# Fitting an antibody Fv to a Ruminococcus helix-turn-helix protein

The surface this antibody covers is mostly helical: a hydrophobic patch of valine, leucine, methionine and tyrosine, bordered by an arginine, a lysine and some accessible backbone. It belongs to a helix-turn-helix domain-containing protein from Ruminococcus, and the sequence here may be just one domain of it.

Target: MGYRIKSRFIYGQIGQRLKQLRNQKGVSQKVVADYLGVDRSTYTNYEMGTSTMTYVTILMLARYFSVDFNTLLCYDLQTPN

Starting Fv: VH: DVQLQESGPSLVKPSQTLSLTCSVTGDSITRDPWSWIRKFPGNRLEYMGYVNSSGKTYYNPSLKSRISITRDTSKNQYYLDLNSVTTEDTATYYCANLPLGYWGQGTLVTVSA VL: DIVLTQSPATLSVTPGNSVSLSCRASQSVSIFLHWYQQKSHESPRLLIKFVSIRASGIPSRFSGSGSGTDFTLSINSVETEDFGMYFCQQDNSKPYTFGGGTKLEIK

Predicted complex (target, then binder):
Amino acid sequence: MGYRIKSRFIYGQIGQRLKQLRNQKGVSQKVVADYLGVDRSTYTNYEMGTSTMTYVTILMLARYFSVDFNTLLCYDLQTPN
Amino acid sequence: DVQLQESGPSLVKPSQTLSLTCSVTGDSITRDPWSWIRKFPGNRLEYMGYVNSSGKTYYNPSLKSRISITRDTSKNQYYLDLNSVTTEDTATYYCANLPLGYWGQGTLVTVSA
Amino acid sequence: DIVLTQSPATLSVTPGNSVSLSCRASQSVSIFLHWYQQKSHESPRLLIKFVSIRASGIPSRFSGSGSGTDFTLSINSVETEDFGMYFCQQDNSKPYTFGGGTKLEIK
């Protein structure tokens, strides 16, 4: 059992943040997927929180959306639900 | 399908301002950073600066106050102004969107008396 | 400024052979290292982004590797269309910089 935060919940919140950032930038999921070098369905799963992202993918997205890791990742780890 | 095209004079006299236009089709210049890069004789590339989605600019410190990058979103164009040019500014100038790998064809600008 | 040092400056190769091109950064650029090809009278063409990800439409004979400060572009079975200039570029730290290039030429 342990004291771990459920990863699915965290990825769901990160996915929602990705969707918000993408909509603010005004681009489709396919455009972001092409930037990452993945299929559109893979990127869709990142936004849905159903697939995990590698560290490299997270770095690329932080660069693409011009945000730091706190904006992309750390906010939700400090406010458990 | 994104295309970039540089336009402007091919010959500029020393001490004048070099002014170039990049015309973008197939994407909006309000969405990504749009850059100017130049290639000197001898194949050395220099990143000059960008204008980003919010209209903010970044300039390479080596160019200091000589460089200005502006945009006209209604024409989907962005611009390079390089003041007080010398013969050392002779280069091929490219407009580019580096994250997506889009480059213009490049335009050679010669600075000579 | 981060200096990218490419070696060798010129690399002569017989078509069909494989080559490796080196790019060394003066300090870490993390994963923010990209490779461009430029043939005579053409614009640069993005080959590899983020160290090892091939750009769309790039043949599988091109691959990239490395981390931090030492990076390699590999071309397996060089074809005649591959001759030209190759540049590495970093966008980890401003100002963004390019390497001095490697000229790939027929032996």

All structures and binding effects below are computed, and none has been measured. H: and L: mark the antibody's heavy and light chains, and residues without a prefix are the target's. Numbering runs sequentially along each chain, with no antibody scheme applied.

In the starting model, L:I31, L:F50 and L:I53 together cover Y35, V56, L59 and M60. L:F32 and L:D91 hold R63, L:K49 hydrogen-bonds to the backbone of D34 and Y35, and H:R31 and H:D32 engage K25. Each round mutates the baseline, meaning the best design so far, and is compared with it.

## The light chain over Y35 and the hydrophobic patch

Round 1 makes the framework mutation L:K49R, and predicted affinity is essentially unchanged. Like lysine, arginine hydrogen-bonds to the backbone of D34 and Y35 and lies against Y35, so either cation seems able to do this job here. L:F50 also picks up contact with R63, to no evident benefit. The baseline keeps lysine.

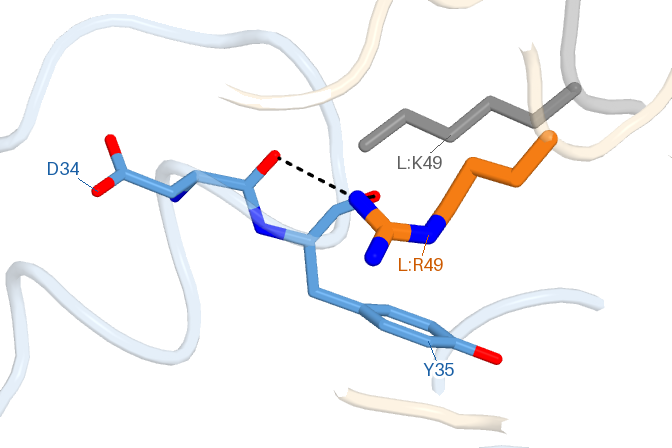
L:K49R beside D34 and Y35, with the old side chain in gray, the new one in orange and target residues in blue. Each close-up shows one of several predicted models, with close polar atoms joined by dashes; a bond that most other predictions lack is treated as absent in the text.

Round 2 tries L:I31F in CDR-L1, and predicted binding is weaker. Isoleucine rests on V56 and L59, whereas the phenylalanine cannot be placed reliably. A ring is chemically reasonable on such a greasy surface, and the contacts do not explain the loss.

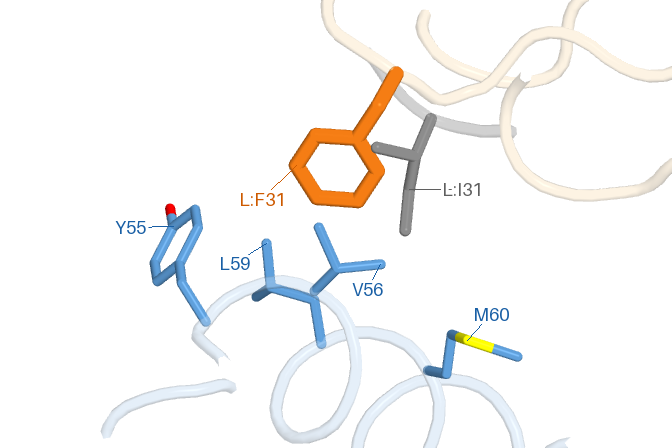
L:I31F with Y55, V56, L59 and M60.

In round 3, L:F50L in CDR-L2 is expected to hurt. The original ring touches both Y35 and M60, while the leucine's position is uncertain. Both residues are hydrophobic, which suggests that shape matters at this site.

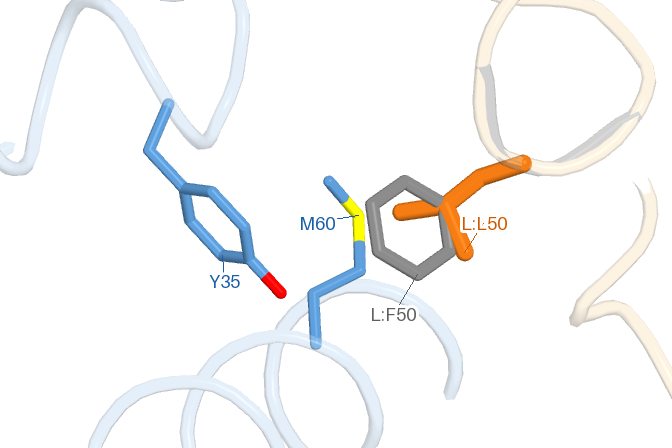
L:F50L near Y35 and M60, with the variant overlaid on the baseline pose.

Round 4 combines L:I31A, L:F50N and L:I53V, giving lower predicted affinity. The original residues cover V56 and L59 from CDR-L1, and Y35 and M60 from CDR-L2. Shrinking all three and making one polar plausibly buries less of the patch, but there is no dependable pose, and no single mutation can be blamed. The starting design remains the baseline.

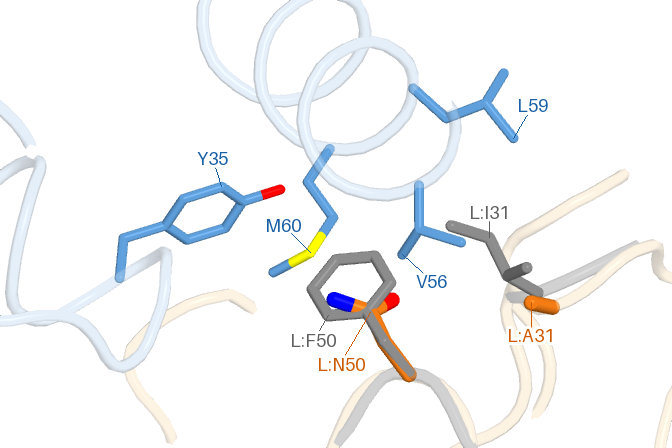
L:F50N and L:I31A overlaid on the baseline pose, with Y35, V56, L59 and M60.

## Around R63 and the neighbouring Y35

Round 5 introduces H:P99F, L:I31F and L:F32W, and predicted binding is stronger. In CDR-H3, a proline that only grazes Y35 gives way to a ring that packs against Y35, R63 and Y64. In CDR-L1, L:F31 keeps V56 and L59 and adds M60, while L:W32 keeps R63 and adds L59.

Aromatic faces suit both hydrophobic side chains and arginine's flat guanidinium group, so broader packing is a likely explanation. L:I31F was unfavorable alone, meaning its partners either change its fit or outweigh its cost. The credit goes to the set, and all three mutations enter the baseline.

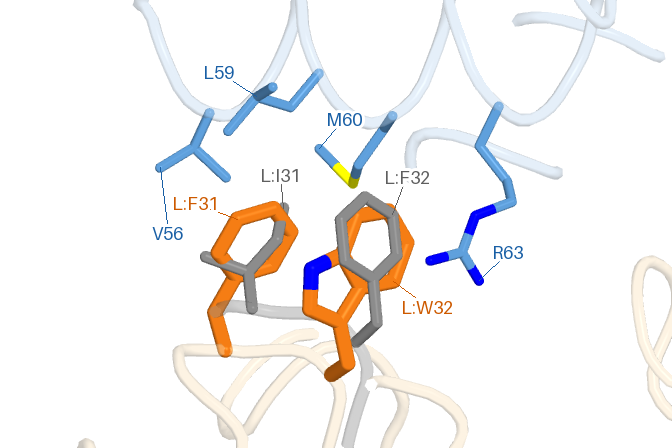
L:I31F and L:F32W with V56, L59, M60 and R63.

Round 6 repeats L:K49R on this baseline, and the predicted effect is strongly negative. Lysine still hydrogen-bonds to the backbone of D34 and Y35, but the arginine variant has no trustworthy placement. Since the same swap was neutral earlier, the bulkier interface may leave less room for a guanidinium group.

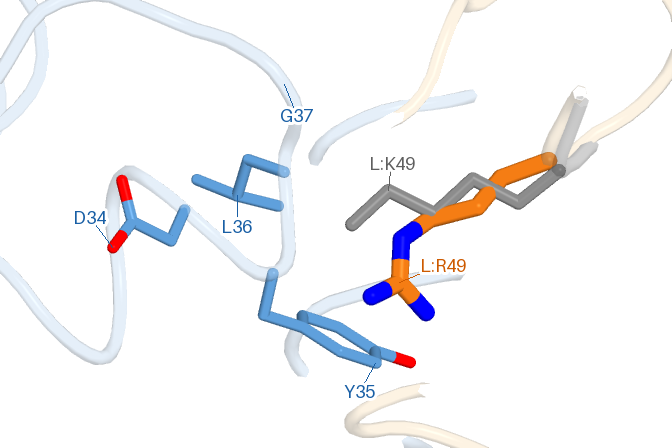
L:K49R superimposed on the baseline pose beside D34, Y35, L36 and G37.

With L:I53R in round 7, predicted affinity is much lower. This CDR-L2 isoleucine only brushes L36, G37 and M60, so lost packing hardly accounts for the drop. Where the arginine would sit is unresolved. Perhaps a long, charged side chain cannot find polar partners among its present neighbours.

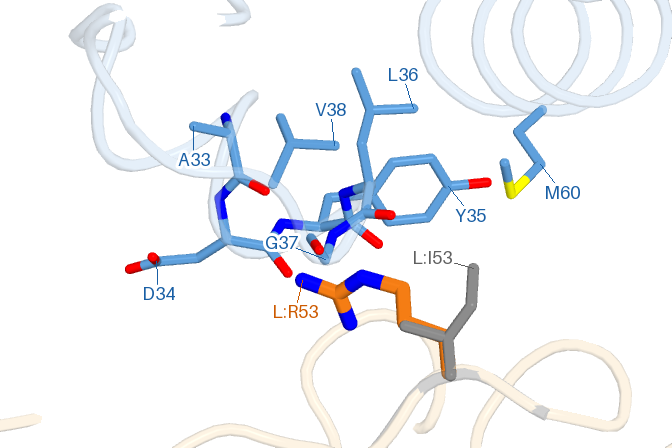
L:I53R superimposed on the baseline pose, with the stretch from A33 to V38 and with M60.

Round 8 tests L:F50Y, which is expected to hurt considerably. Phenylalanine lies against Y35 and M60, and tyrosine adds only a hydroxyl. That group needs space and, if buried, a hydrogen-bond partner. It may find neither, although the variant's structure is too uncertain to tell.

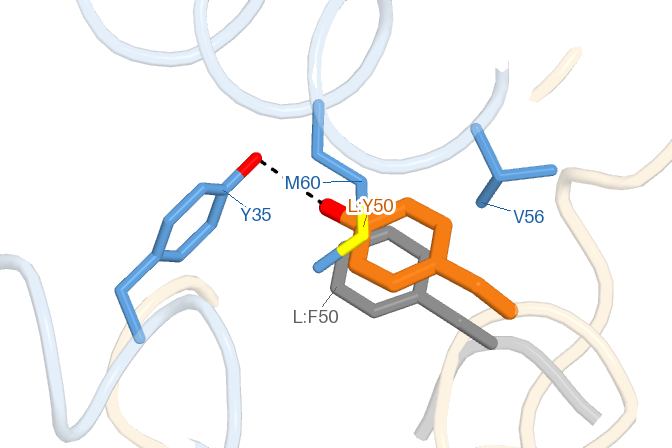
L:F50Y with Y35, V56 and M60.

Round 9 brings together H:L100V, L:W32Y and L:A55V, and predicted binding is far weaker. Of the original residues, only L:W32 contacts the target consistently, at L59 and R63. A smaller, more polar ring could cover them less well. However, no clear pose emerges, and the mutations in CDR-H3 and CDR-L2 could equally disturb the shape of those loops.

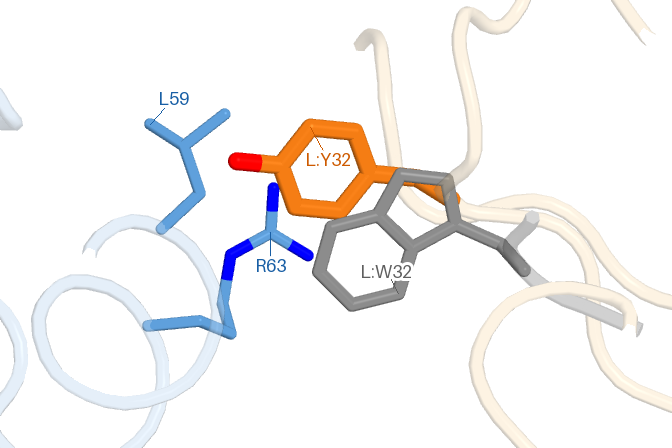
L:W32Y with L59 and R63.

In round 10, L:D91Q in CDR-L3 has a large negative predicted effect. Aspartate holds R63 through a salt bridge and a backbone hydrogen bond. Neutral glutamine cannot form the ion pair, a likely cost, though its own contacts cannot be assigned here.

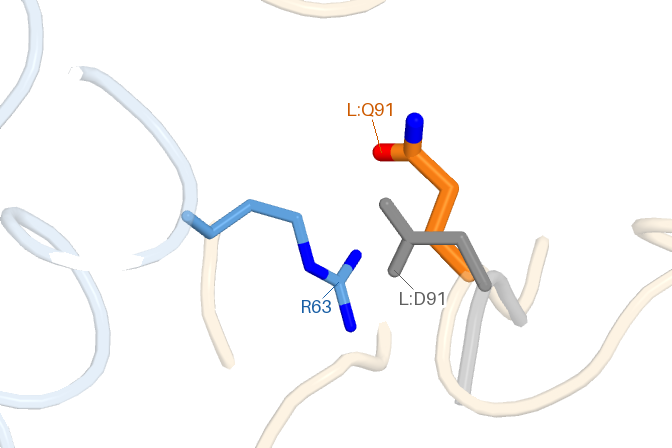
L:D91Q and R63, with the variant laid over the baseline pose.

Round 11 puts L:D91E at the same site, and predicted affinity is again much lower. Glutamate preserves the charge but is one methylene longer, and it has no well-defined position against R63. Together, these two rounds suggest that the site needs aspartate's short reach as well as its charge. The baseline is still the design from round 5.

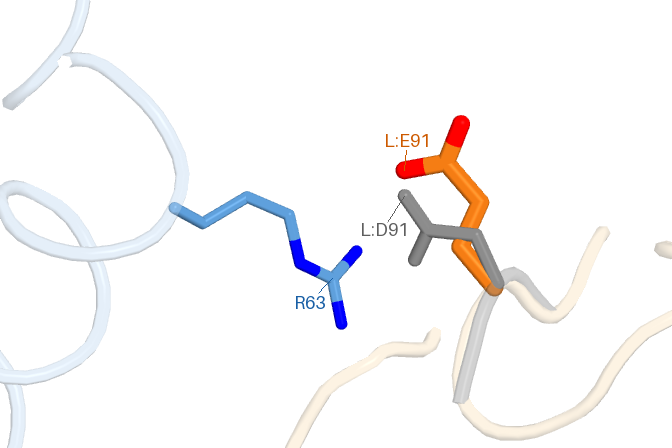
L:D91E and R63, with the variant laid over the baseline pose.

## Along the helix from Y55 to R63

Round 12 makes L:F50V, and predicted affinity is higher. Valine keeps the contact with M60 and gives up Y35, while L:W32 now reaches M60 as well. A compact, beta-branched residue may let the nearby tryptophan settle onto the helix.

Small size alone is not an established rule, since leucine was unfavorable here, as was the combination containing asparagine. Both differ from valine in shape, and both were tried before the aromatic mutations of round 5. L:F50V joins the baseline.

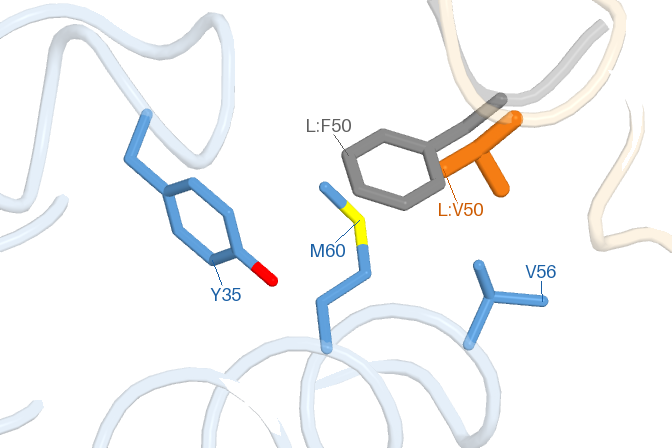
L:F50V with Y35, V56 and M60.

Round 13 tries L:F31N, and predicted binding is much weaker. In this baseline the ring sits against Y55, V56 and L59. The asparagine cannot be located with confidence, but a small polar amide is presumably a poor cover for that hydrophobic cluster.

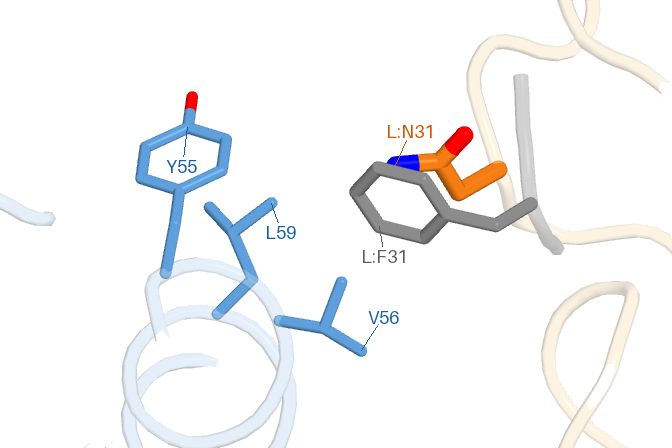
L:F31N with Y55, V56 and L59.

Round 14 returns to L:D91Q, and the predicted effect is negative. This time the contacts can be read: glutamine retains the backbone hydrogen bond to R63 and loses the salt bridge. That supports the inference that the ion pair itself contributes, and aspartate stays.

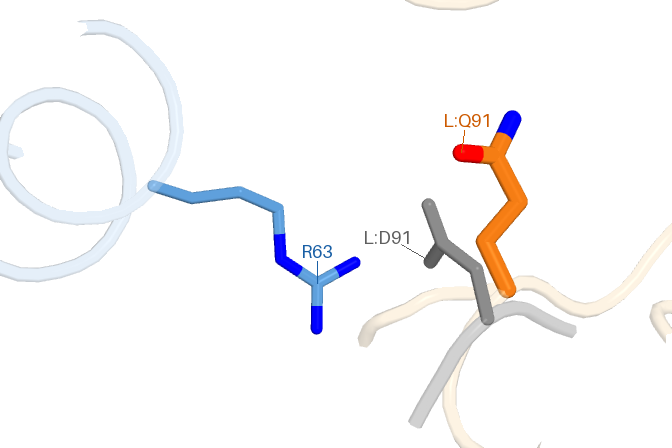
L:D91Q beside R63.

In round 15, L:F31E is expected to hurt. Packing across Y55, V56 and L59 dwindles to a glancing contact with V56. A carboxylate is costly to remove from water, and these residues offer it no countercharge. As with asparagine, the result points to a preference for a hydrophobic side chain, and the baseline keeps phenylalanine.

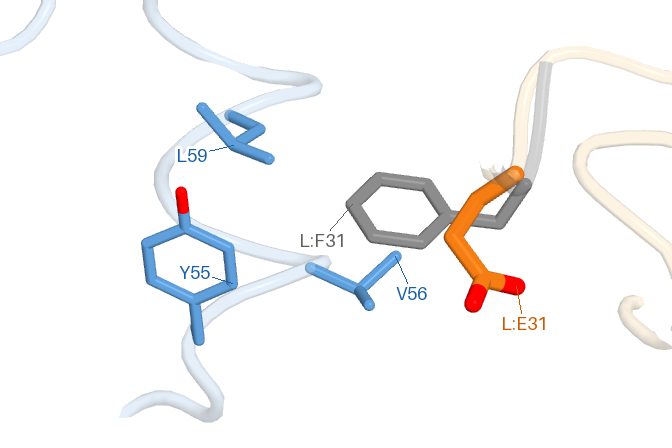
L:F31E with Y55, V56 and L59.

## The edges near L36, T57 and K25

Round 16 revisits L:I53R, and the predicted effect is positive. Isoleucine's packing against M60 is traded for hydrogen bonds to T57 and the backbone of L36. Arginine's length and multiple donors suit this polar edge. Elsewhere, H:L100 gains contact with Y35 and L:V50 with V56.

The same mutation was strongly unfavorable in round 7, and the two backgrounds differ only by L:F50V. Removing that ring plausibly makes room for the arginine, or lets the Fv shift enough to bring its partners within reach. L:I53R is carried forward.

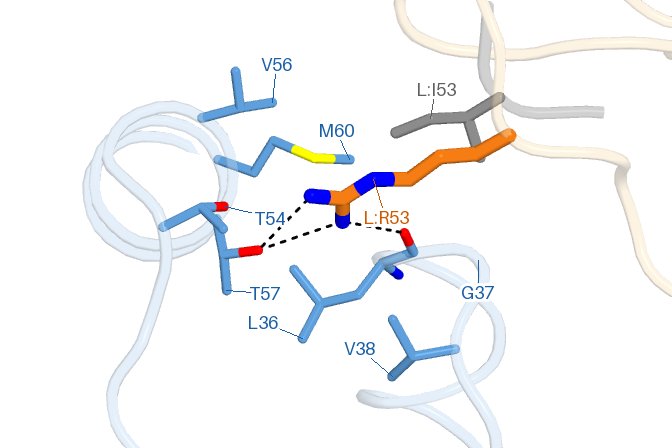
L:I53R with L36, G37, V38, T54, V56, T57 and M60.

Round 17 combines H:D32Q, H:L100W and L:V50F, and predicted affinity is far lower. The mutations remove the CDR-H1 charge that pairs with K25, enlarge a CDR-H3 residue resting on Y35, and restore a ring where valine meets V56 and M60. The variant's binding geometry is unclear, and any of the three could contribute. It does recreate the pairing of L:F50 with L:R53 that fared poorly in round 7. None of these mutations is kept.

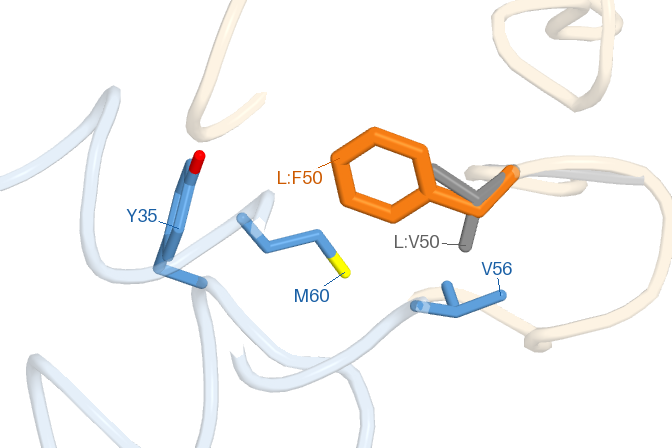
L:V50F overlaid on the baseline pose, with Y35, V56 and M60.

## The interface as a whole

The best design is the one from round 16, carrying H:P99F, L:I31F, L:F32W, L:F50V and L:I53R. Its predicted binding is much stronger than that of the starting Fv, and its interface is modelled with moderate confidence.

Final Fv: VH: DVQLQESGPSLVKPSQTLSLTCSVTGDSITRDPWSWIRKFPGNRLEYMGYVNSSGKTYYNPSLKSRISITRDTSKNQYYLDLNSVTTEDTATYYCANLFLGYWGQGTLVTVSA VL: DIVLTQSPATLSVTPGNSVSLSCRASQSVSFWLHWYQQKSHESPRLLIKVVSRRASGIPSRFSGSGSGTDFTLSINSVETEDFGMYFCQQDNSKPYTFGGGTKLEIK

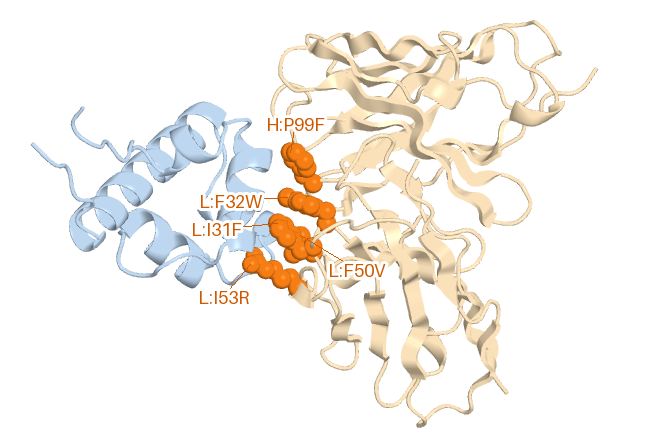
The whole final complex, with the target in pale blue, the binder in pale orange and side chains that differ from the start as orange spheres.

The predictions favor broad hydrophobic coverage, with L:F31 on Y55, V56 and L59, L:W32 across L59, M60 and R63, and H:F99 against Y35, R63 and Y64. Alongside these rings they favor compact L:V50 over V56 and M60, while H:L100 adds packing on Y35.

Around that core, they favor closely matched polar partners: L:D91 for R63, L:K49 for the Y35 backbone and, once L:V50 is present, L:R53 for T57 and the L36 backbone. H:R31 and H:D32 hold the edge around K25, though neither is tested alone.

They argue against polar replacements for L:F31, a longer or neutral side chain in place of L:D91, and, in the aromatic-rich interface, a ring in place of L:V50 or arginine in place of L:K49. Several of these preferences depend on neighbouring residues, so a rejected mutation can be worth another try after a nearby side chain changes.